# Recognition of an amidase domain by a nanobody

Target, an amidase domain-containing protein from Peribacillus (possibly a single domain of it): SRNSFQYQSQNNDCTNFVSQILFAGGKSKKKPSPVPASTSNTKYWYSYMNNDGKVPTFKKSTSWINVSDFYAFWSKTQSTKASTSKKTLISYAKVGDVIQFKKDSATRYSHSMFVYEKSDGTLYLSGHTSNYLKKNFKNIDKKWVKYRVIKF

Starting binder, a nanobody (VHH) of 121 residues: QVQLVESGGGSVQAGGSLRLSCAASGVTGKIIDMGWFRQAPGKQREFVAAIEWFDDGTYYADSVKGRFTITRDNAKNTMYLQMDSLKPEDTAVYYCNAFIYRRSGGLYDYWGQGTQVTVSS

In silico complex, binder last:
């Protein structure tokens, strides 16, 4: 079974990617002292690579890699809006924002993407280089039925 | 200016191995990840493999899993693709890609010129 410390790569890849972009764009980490290998406390947001000349190890808060915990951390300081209307969220979102996605059958949001372009009446989204094809928000997979934007 | 320079392409018989390299230069921001794409004649460019630059993720297309290994050397701003058990269907031009957040702001894709890999039956 899954818990906050054991994630399948396909479930966590998208939020980890988004967190890396936000950090590269200047957002500050928040970490406890001393830094544990992980924590599910959503007042923290961090990722660290420790390369002591051996195989690299990583310390990550669940808010860095998990869709729900990312939202719990960032919604405390960032404006957000949730809707089933793509039109509403295309109007609301700007380049640099994050969109999270929820499936029809789900109780939780389970996917995160970065808004890297706003043009032609739509948003173009990125979740990873392996998804190099630009994802047009208007044409997102029909399994996603509710969305939320986190502003940055 | 950001430049991506591929090397290591060539011809090999089926079952053989090749190692591709891609060196990034002129980067003034942060590399988010780097990856390899390939394009065979008459086909669309397709994803092969990717590696996160400051994290532990590696990703592979299903068609290459278990045969190809992507690695990186951050000190040299270089990534590598070890291609083992090559098949004729691996024949393509292989392109290096980097996803970079510029110091001036914004997230951009960069591409190399490509290197030819030819696998003879």
């Amino acid at each position: 079974s899954r818990n906050s410390f054991q994630y399948q790569s396909q479930n966590n890849d998208c939020t980890n990617f988004v967190s890396q972009i936000l950090f590269a764009g200047g957002k500050s980490k928040k970490k406890p002292s001393p830094v544990p290998a992980s924590t599910s406390n959503t007042k923290y947001w961090y990722s660290y690579m420790n390369n002591d000349g051996k195989v690299p190890t990583f310390k990550k808060s669940t808010s860095w890699i998990n869709v729900s915990d990312f939202y719990a951390f960032w919604s405390k300081t960032q404006s957000t809006k949730a809707s089933t209307s793509k039109k509403t969220l295309i109007s609301y979102a700007k380049v640099g924002d994050v969109i999270q996605f929820k499936k029809d059958s789900a109780t939780r949001y389970s996917h995160s993407m970065f808004v890297y372009e706003k043009s032609d009446g739509t948003l173009y989204l990125s979740g990873h280089t392996s998804n190099y094809l630009k994802k047009n928000f208007k044409n997102i997979d029909k399994k996603w039925v509710k969305y939320r934007v986190i502003k940055f | 200016q950001v430049q991506l320079v591929e090397s290591g392409g060539g011809s090999v018989q089926a079952g053989g191995s090749l190692r591709l390299s891609c060196a990034a230069s002129g980067v003034t921001g942060k590399i988010i990840d780097m990856g390899w794409f390939r394009q065979a004649p008459g086909k669309q460019r397709e994803f092969v493999a990717a590696i996160e630059w400051f994290d532990d993720g590696t990703y592979y297309a299903d068609s290459v899993k278990g045969r190809f290994t992507i690695t990186r050397d951050n000190a040299k701003n270089t990534m590598y693709l070890q291609m083992d058990s090559l098949k004729p269907e691996d024949t393509a031009v292989y392109y290096c890609n980097a996803f970079i957040y510029r110091r001036s702001g914004g997230l951009y894709d960069y591409w190399g010129q490509g290197t030819q890999v030819t696998v003879s039956s």

All structures and binding effects described here were predicted by computation, and none was measured. Numbering runs sequentially along each chain, without an antibody scheme.

The site centred on a helical surface of the target, where the hydrophobic Phe17, Ile21 and Ala24 lay beside the polar Asn16 and Gln20. Binder Ile32 in CDR1 and Phe99, Tyr101 and Leu107 in CDR3 covered the hydrophobic part. Acidic CDR2 residues met the polar part and target Lys60, on a strand. A target loop carrying His128 and Thr129 lay against the binder's CDR1 and CDR2.

## Round 1

Binder Tyr59 to Met, Ser104 to Gly and Gly105 to Arg together came out behind the starting design in the prediction. Tyr59, in CDR2, had rested against target Asp13 and His128, while neither CDR3 residue had a steady partner. The variant could not be placed confidently, and no single edit could be blamed.

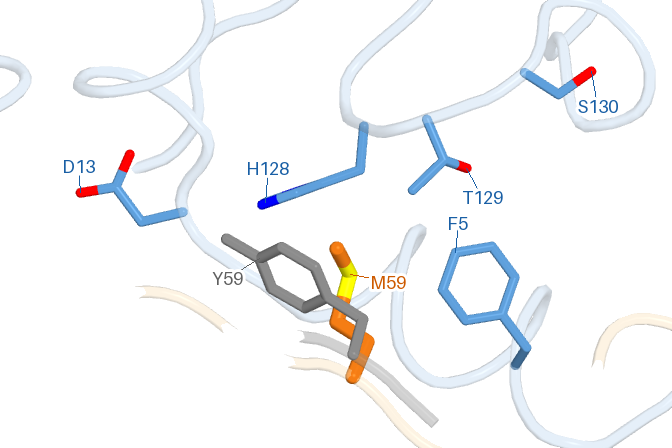
Binder Tyr59 to Met, with the old side chain gray, the new one orange, and target residues including Asp13, His128 and Thr129 blue. Only one of the repeated predictions is pictured each time, with dashes for its possible hydrogen bonds; only those that persist from model to model count as bonds in the text.

## Round 2

Binder Asp33 to Leu, Asp56 to Glu, Tyr59 to Gln and Asp109 to Ile left predicted binding about level. In a shifted pose, Leu33 exchanged a hydrogen bond to the target's Thr129 backbone for packing against Phe17, His128 and Tyr132. Gln59 hydrogen-bonded to target His128 and Ile109 reached target Tyr116, but Glu56 lacked the salt bridge to target Lys60. Gains and losses may have cancelled, and the starting design remained the running best.

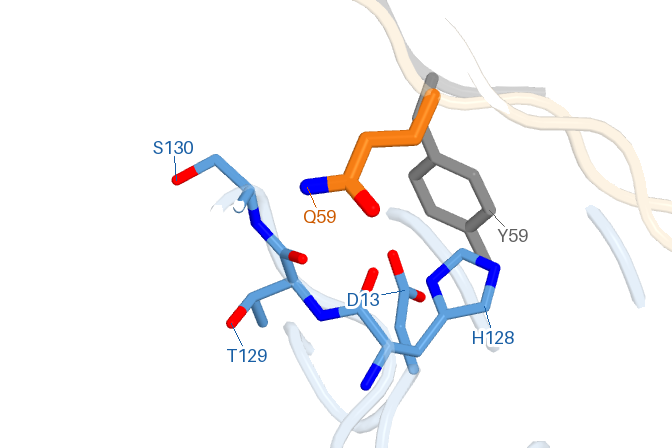
Binder Tyr59 to Gln beside target Asp13, His128, Thr129 and Ser130.

## Round 3

On its own, binder Ile32 to Val was predicted to impair binding. The isoleucine had touched target Phe17 and Ile21, and the variant had no dependable pose. Valine is one carbon smaller and may have covered that patch less well in this setting. The edit was dropped.

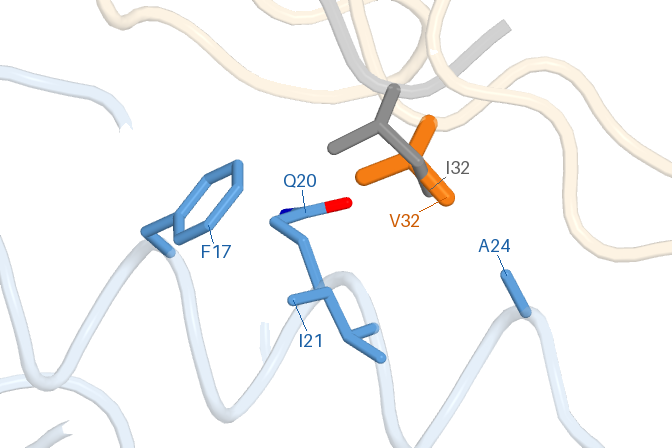
Binder Ile32 to Val near target Phe17, Gln20, Ile21 and Ala24.

## Round 4

The prediction put binder Phe54 to Ile, Asp55 to Ser, Tyr59 to Leu and Asp109 to Glu far behind the running best. Asp55 had formed a hydrogen bond with target Asn16 and a salt bridge with target Lys60, whereas Phe54 and Asp109 had only grazed the surface. Removing the charge at 55 or the ring at 59 could have been costly, but the new pose was too uncertain to tell. None of the edits was kept.

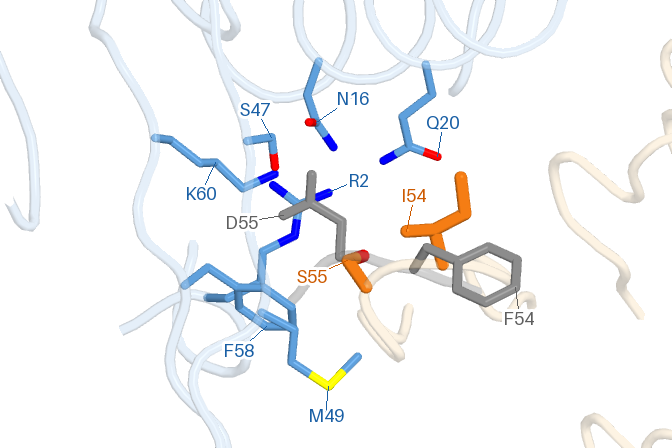
Binder Asp55 to Ser and Phe54 to Ile, with target Asn16, Gln20, Phe58 and Lys60.

## Round 5

Binder Tyr59 to Val came out behind in the prediction and was set aside. No reliable pose emerged. A short, branched side chain probably could not reproduce the tyrosine's reach to target Asp13 and His128.

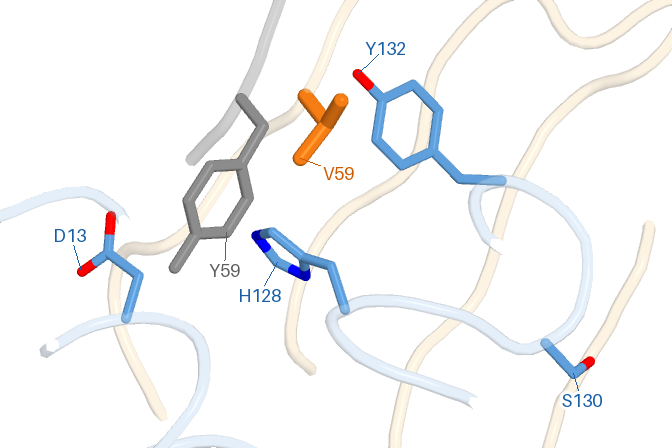
Binder Tyr59 to Val beside target Asp13, His128, Ser130 and Tyr132.

## Round 6

A single CDR3 edit, Leu107 to Phe, was predicted to impair binding severely and was discarded. Leucine had nestled against target Ile21 and Phe114. Since phenylalanine is also hydrophobic, its larger, flat shape was the likely difficulty, although there was no trustworthy pose to confirm this.

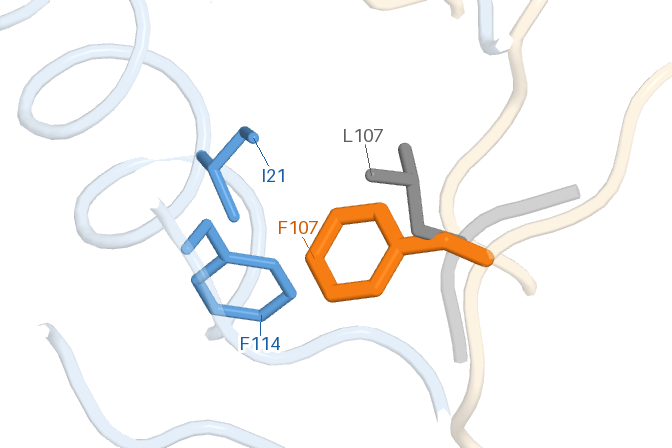
Binder Leu107 to Phe with target Ile21 and Phe114.

## Round 7

With Ile32 to Thr, Leu107 to Ile and Asp109 to Leu, the binder fell far behind in the prediction. Ile32 and Leu107 had both leaned on target Ile21. A hydroxyl at one position and altered branching at the other may have disturbed this shared packing, but the variant's placement was unresolved. The running best stood.

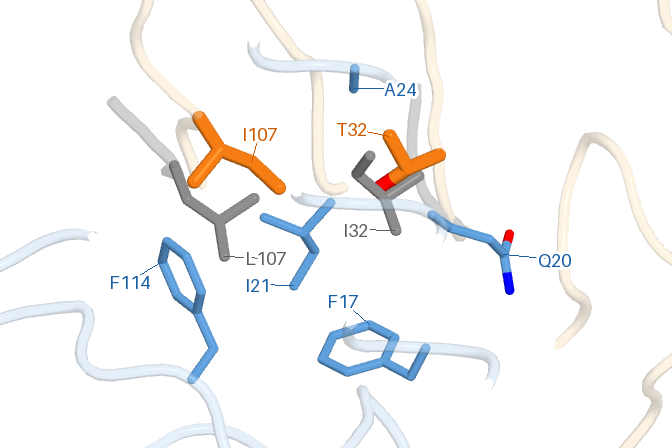
Binder Leu107 to Ile and Ile32 to Thr, laid onto the earlier design's pose, near target Phe17, Ile21 and Phe114.

## Round 8

Binder Tyr101 to Arg was predicted to impair binding greatly, so the starting design was retained. The ring had lain across target Ile21, Ala24 and Gly25. The arginine variant found no convincing pose, plausibly because this nonpolar patch offered nothing to compensate for burying a charge.

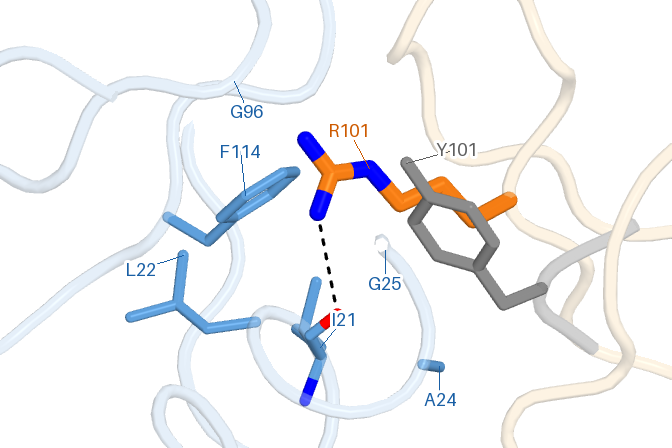
Binder Tyr101 to Arg near target Ile21, Ala24 and Gly25.

## Round 9

Binder Ile32 to Val, Glu52 to Tyr, Asp56 to Gly and Ser104 to Gly came out ahead in the prediction, and all were carried into a new running best. In CDR2, Glu52 had hydrogen-bonded to target Asn16 and Gln20; Tyr52 instead lay against Phe17 and Gln20. The pose shifted, placing Val32 on target Gln20 and Ile21 and bringing binder Phe54 onto target Phe23. Gly56 gave up the salt bridge to target Lys60, binder Asp55 lost its contacts with target Asn16 and Gln20, and position 104 still had no steady partner.

Aromatic packing on the helical surface may have outweighed the polar losses, though no edit was isolated. Val32, unfavorable alone in round 3, was at least tolerated in this company.

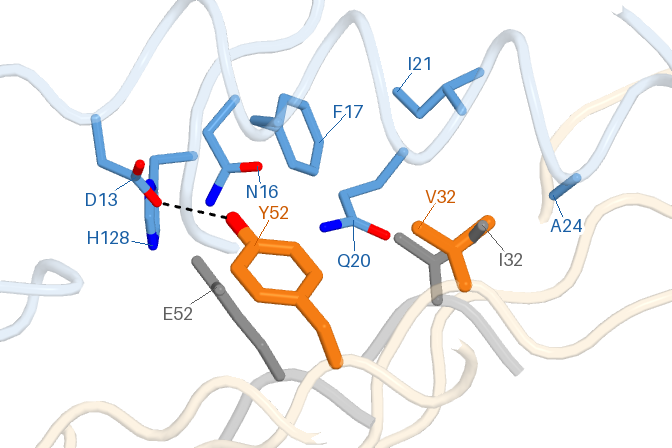
Binder Glu52 to Tyr and Ile32 to Val, with target Asn16, Phe17, Gln20 and Ile21.

## Round 10

Binder Asp33 to Tyr, Tyr52 to Gly, Gly56 to Ser and Leu107 to Gly were predicted to impair binding sharply and were not kept. The glycines removed the side chains that had covered target Phe17 and Gln20 from position 52, and Ile21 and Phe114 from position 107. That loss was a plausible cause, as Asp33 and Gly56 had little contact in the running best, but the new complex could not be modelled with confidence.

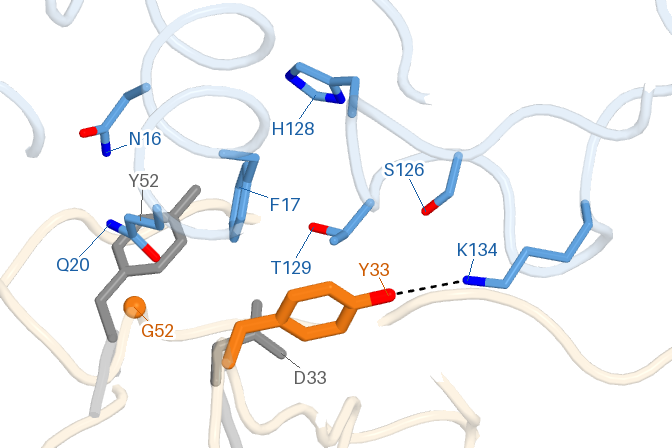
Binder Tyr52 to Gly and Asp33 to Tyr near target Phe17, Gln20, His128 and Thr129.

## Round 11

The combination of binder Val32 to Thr, Tyr52 to His, Phe99 to Leu and Asp109 to Glu finished far behind in the prediction. The edits at 32, 52 and 99 made the cover over target Phe17, Gln20 and Ile21 smaller or more polar, which may have loosened the packing. Asp109 had made no steady contact. The pose was uncertain, and the round 9 design stayed in place.

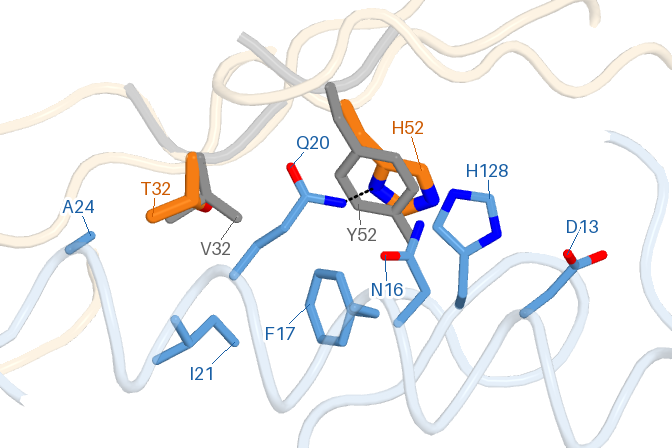
Binder Tyr52 to His and Val32 to Thr beside target Phe17, Gln20 and Ile21.

## Round 12

Binder Asp33 to Ser, made alone, was predicted to improve binding and joined the running best. Where the aspartate had lacked a steady partner, serine hydrogen-bonded to target His128. The pose shifted too, and binder Tyr52, Phe54 and Tyr59 gained contacts with target Asn16, Lys29 and Gln8, respectively. A small, neutral hydroxyl group probably suited the loop better than an unpaired carboxylate, which is costly to strip of water.

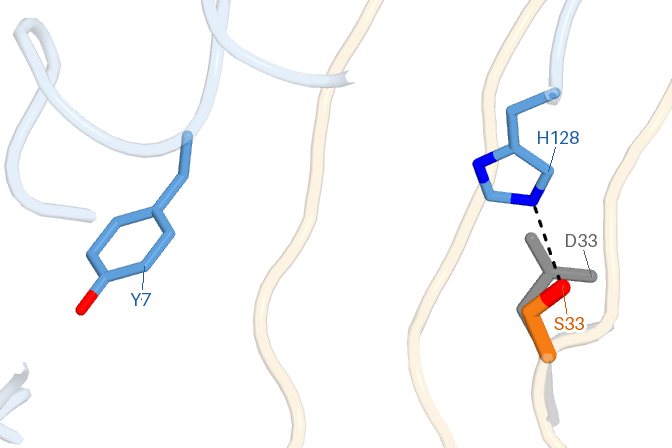
Binder Asp33 to Ser with target Tyr7 and His128.

## Round 13

Tyr59 to Met, Tyr101 to Val and Gly105 to Arg moved the binder ahead in the prediction, making this the running best. Met59 kept the packing on target Asp13 and Thr129 but lost the tyrosine's contacts with Tyr7, Gln8 and His128. Val101 preserved a nonpolar cover over target Ile21 and Ala24. Unlike the glycine, Arg105 reached target Phe152, packing against it and hydrogen-bonding to its backbone, despite the like charge of target Lys27 nearby. A salt bridge between binder Asp109 and target Lys134 disappeared.

The new CDR3 contact may have offset the losses, but credit could not be assigned. Met59 and Arg105 had both been in the unfavorable set of round 1, which suggested that the surrounding sequence mattered.

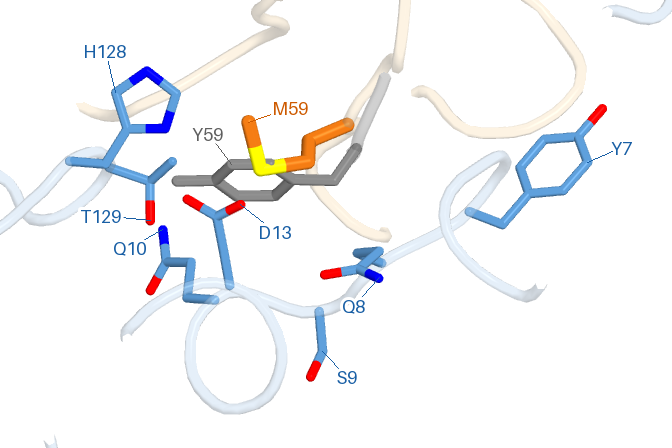
Binder Tyr59 to Met near target Tyr7, Gln8, Asp13, His128 and Thr129.

## Round 14

Binder Lys30 to Glu, Ala50 to Gln, Tyr52 to Gln and Gly56 to Phe came out far behind in the prediction and were dropped. By now Tyr52 hydrogen-bonded to target Asp13 and His128 while packing against Asn16, Phe17 and Gln20; glutamine kept only the Gln20 contact. The pose moved, and binder Ser33 lost its bond to target His128. Contacts at 30 and 50 were unchanged, and the packing of Phe56 on target Met49 and Phe58 apparently fell short of compensating.

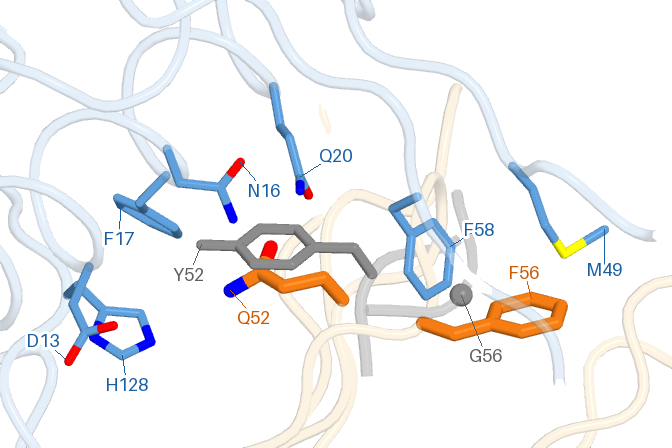
Binder Tyr52 to Gln and Gly56 to Phe, with target Asp13, Gln20, Met49, Phe58 and His128.

## Round 15

Binder Val32 to Ile, Tyr52 to Ile and Gly56 to Asp were predicted to impair binding heavily, leaving the running best unchanged. Ile52 touched target Gln20 and His128 but could not make the tyrosine's hydrogen bonds. As the pose shifted, binder Ser33 lost its bond to target His128, and binder Phe54 left target Phe23 and Lys29. These losses seemingly outweighed new contacts from binder Ile32, Asp55 and Asp56 to target Phe17, Asn16 and Phe58, respectively.

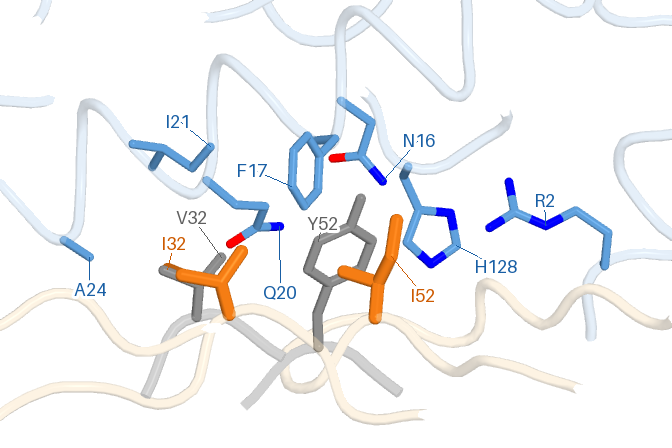
Binder Tyr52 to Ile and Val32 to Ile near target Phe17, Gln20, Ile21 and His128.

## The resulting design

The best design overall came from round 13. It had a confidently modelled interface and came out far ahead of the start in the prediction. It carried Ile32 to Val, Asp33 to Ser, Glu52 to Tyr, Asp56 to Gly, Tyr59 to Met, Tyr101 to Val, Ser104 to Gly and Gly105 to Arg.

Final sequence: QVQLVESGGGSVQAGGSLRLSCAASGVTGKIVSMGWFRQAPGKQREFVAAIYWFDGGTMYADSVKGRFTITRDNAKNTMYLQMDSLKPEDTAVYYCNAFIVRRGRGLYDYWGQGTQVTVSS

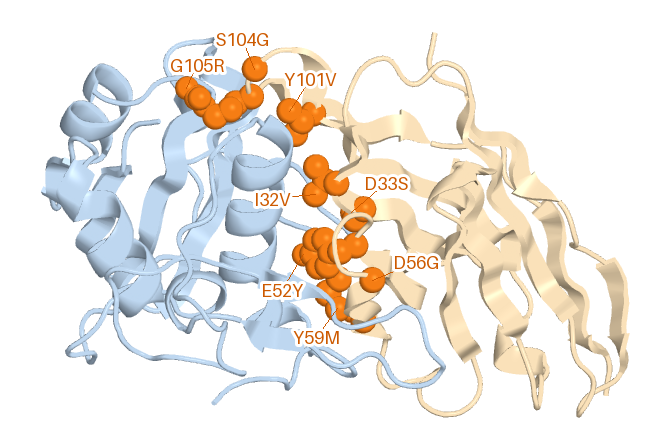
The whole final complex, with the target pale blue, the binder pale orange and the side chains that differ from the start as orange spheres.

## What the target asked of a binder

The predictions favored a nonpolar cover over target Phe17, Ile21 and Ala24, supplied by binder Val32, Phe99, Val101 and Leu107. Beside it they favored tyrosine at binder position 52, able both to pack on the helical surface and to hydrogen-bond to target Asp13 and His128, and a small, neutral serine at 33, also bonded to His128. Around this core, binder Phe54 lay on target Phe23, Asp55 paired with target Lys60, Met59 met target Asp13 and Thr129, and Arg105 reached target Phe152, although their separate contributions were not established.

The clearest things to avoid, from single edits to the starting binder, were arginine at 101, phenylalanine at 107 and, less severely, valine at 59. Valine at 32 was favored only alongside other edits. Every set that replaced Tyr52 or put threonine at 32 fell far behind. Overall, the predictions favored preserving the fit around the target's helical patch and His128 over adding contacts elsewhere at its expense.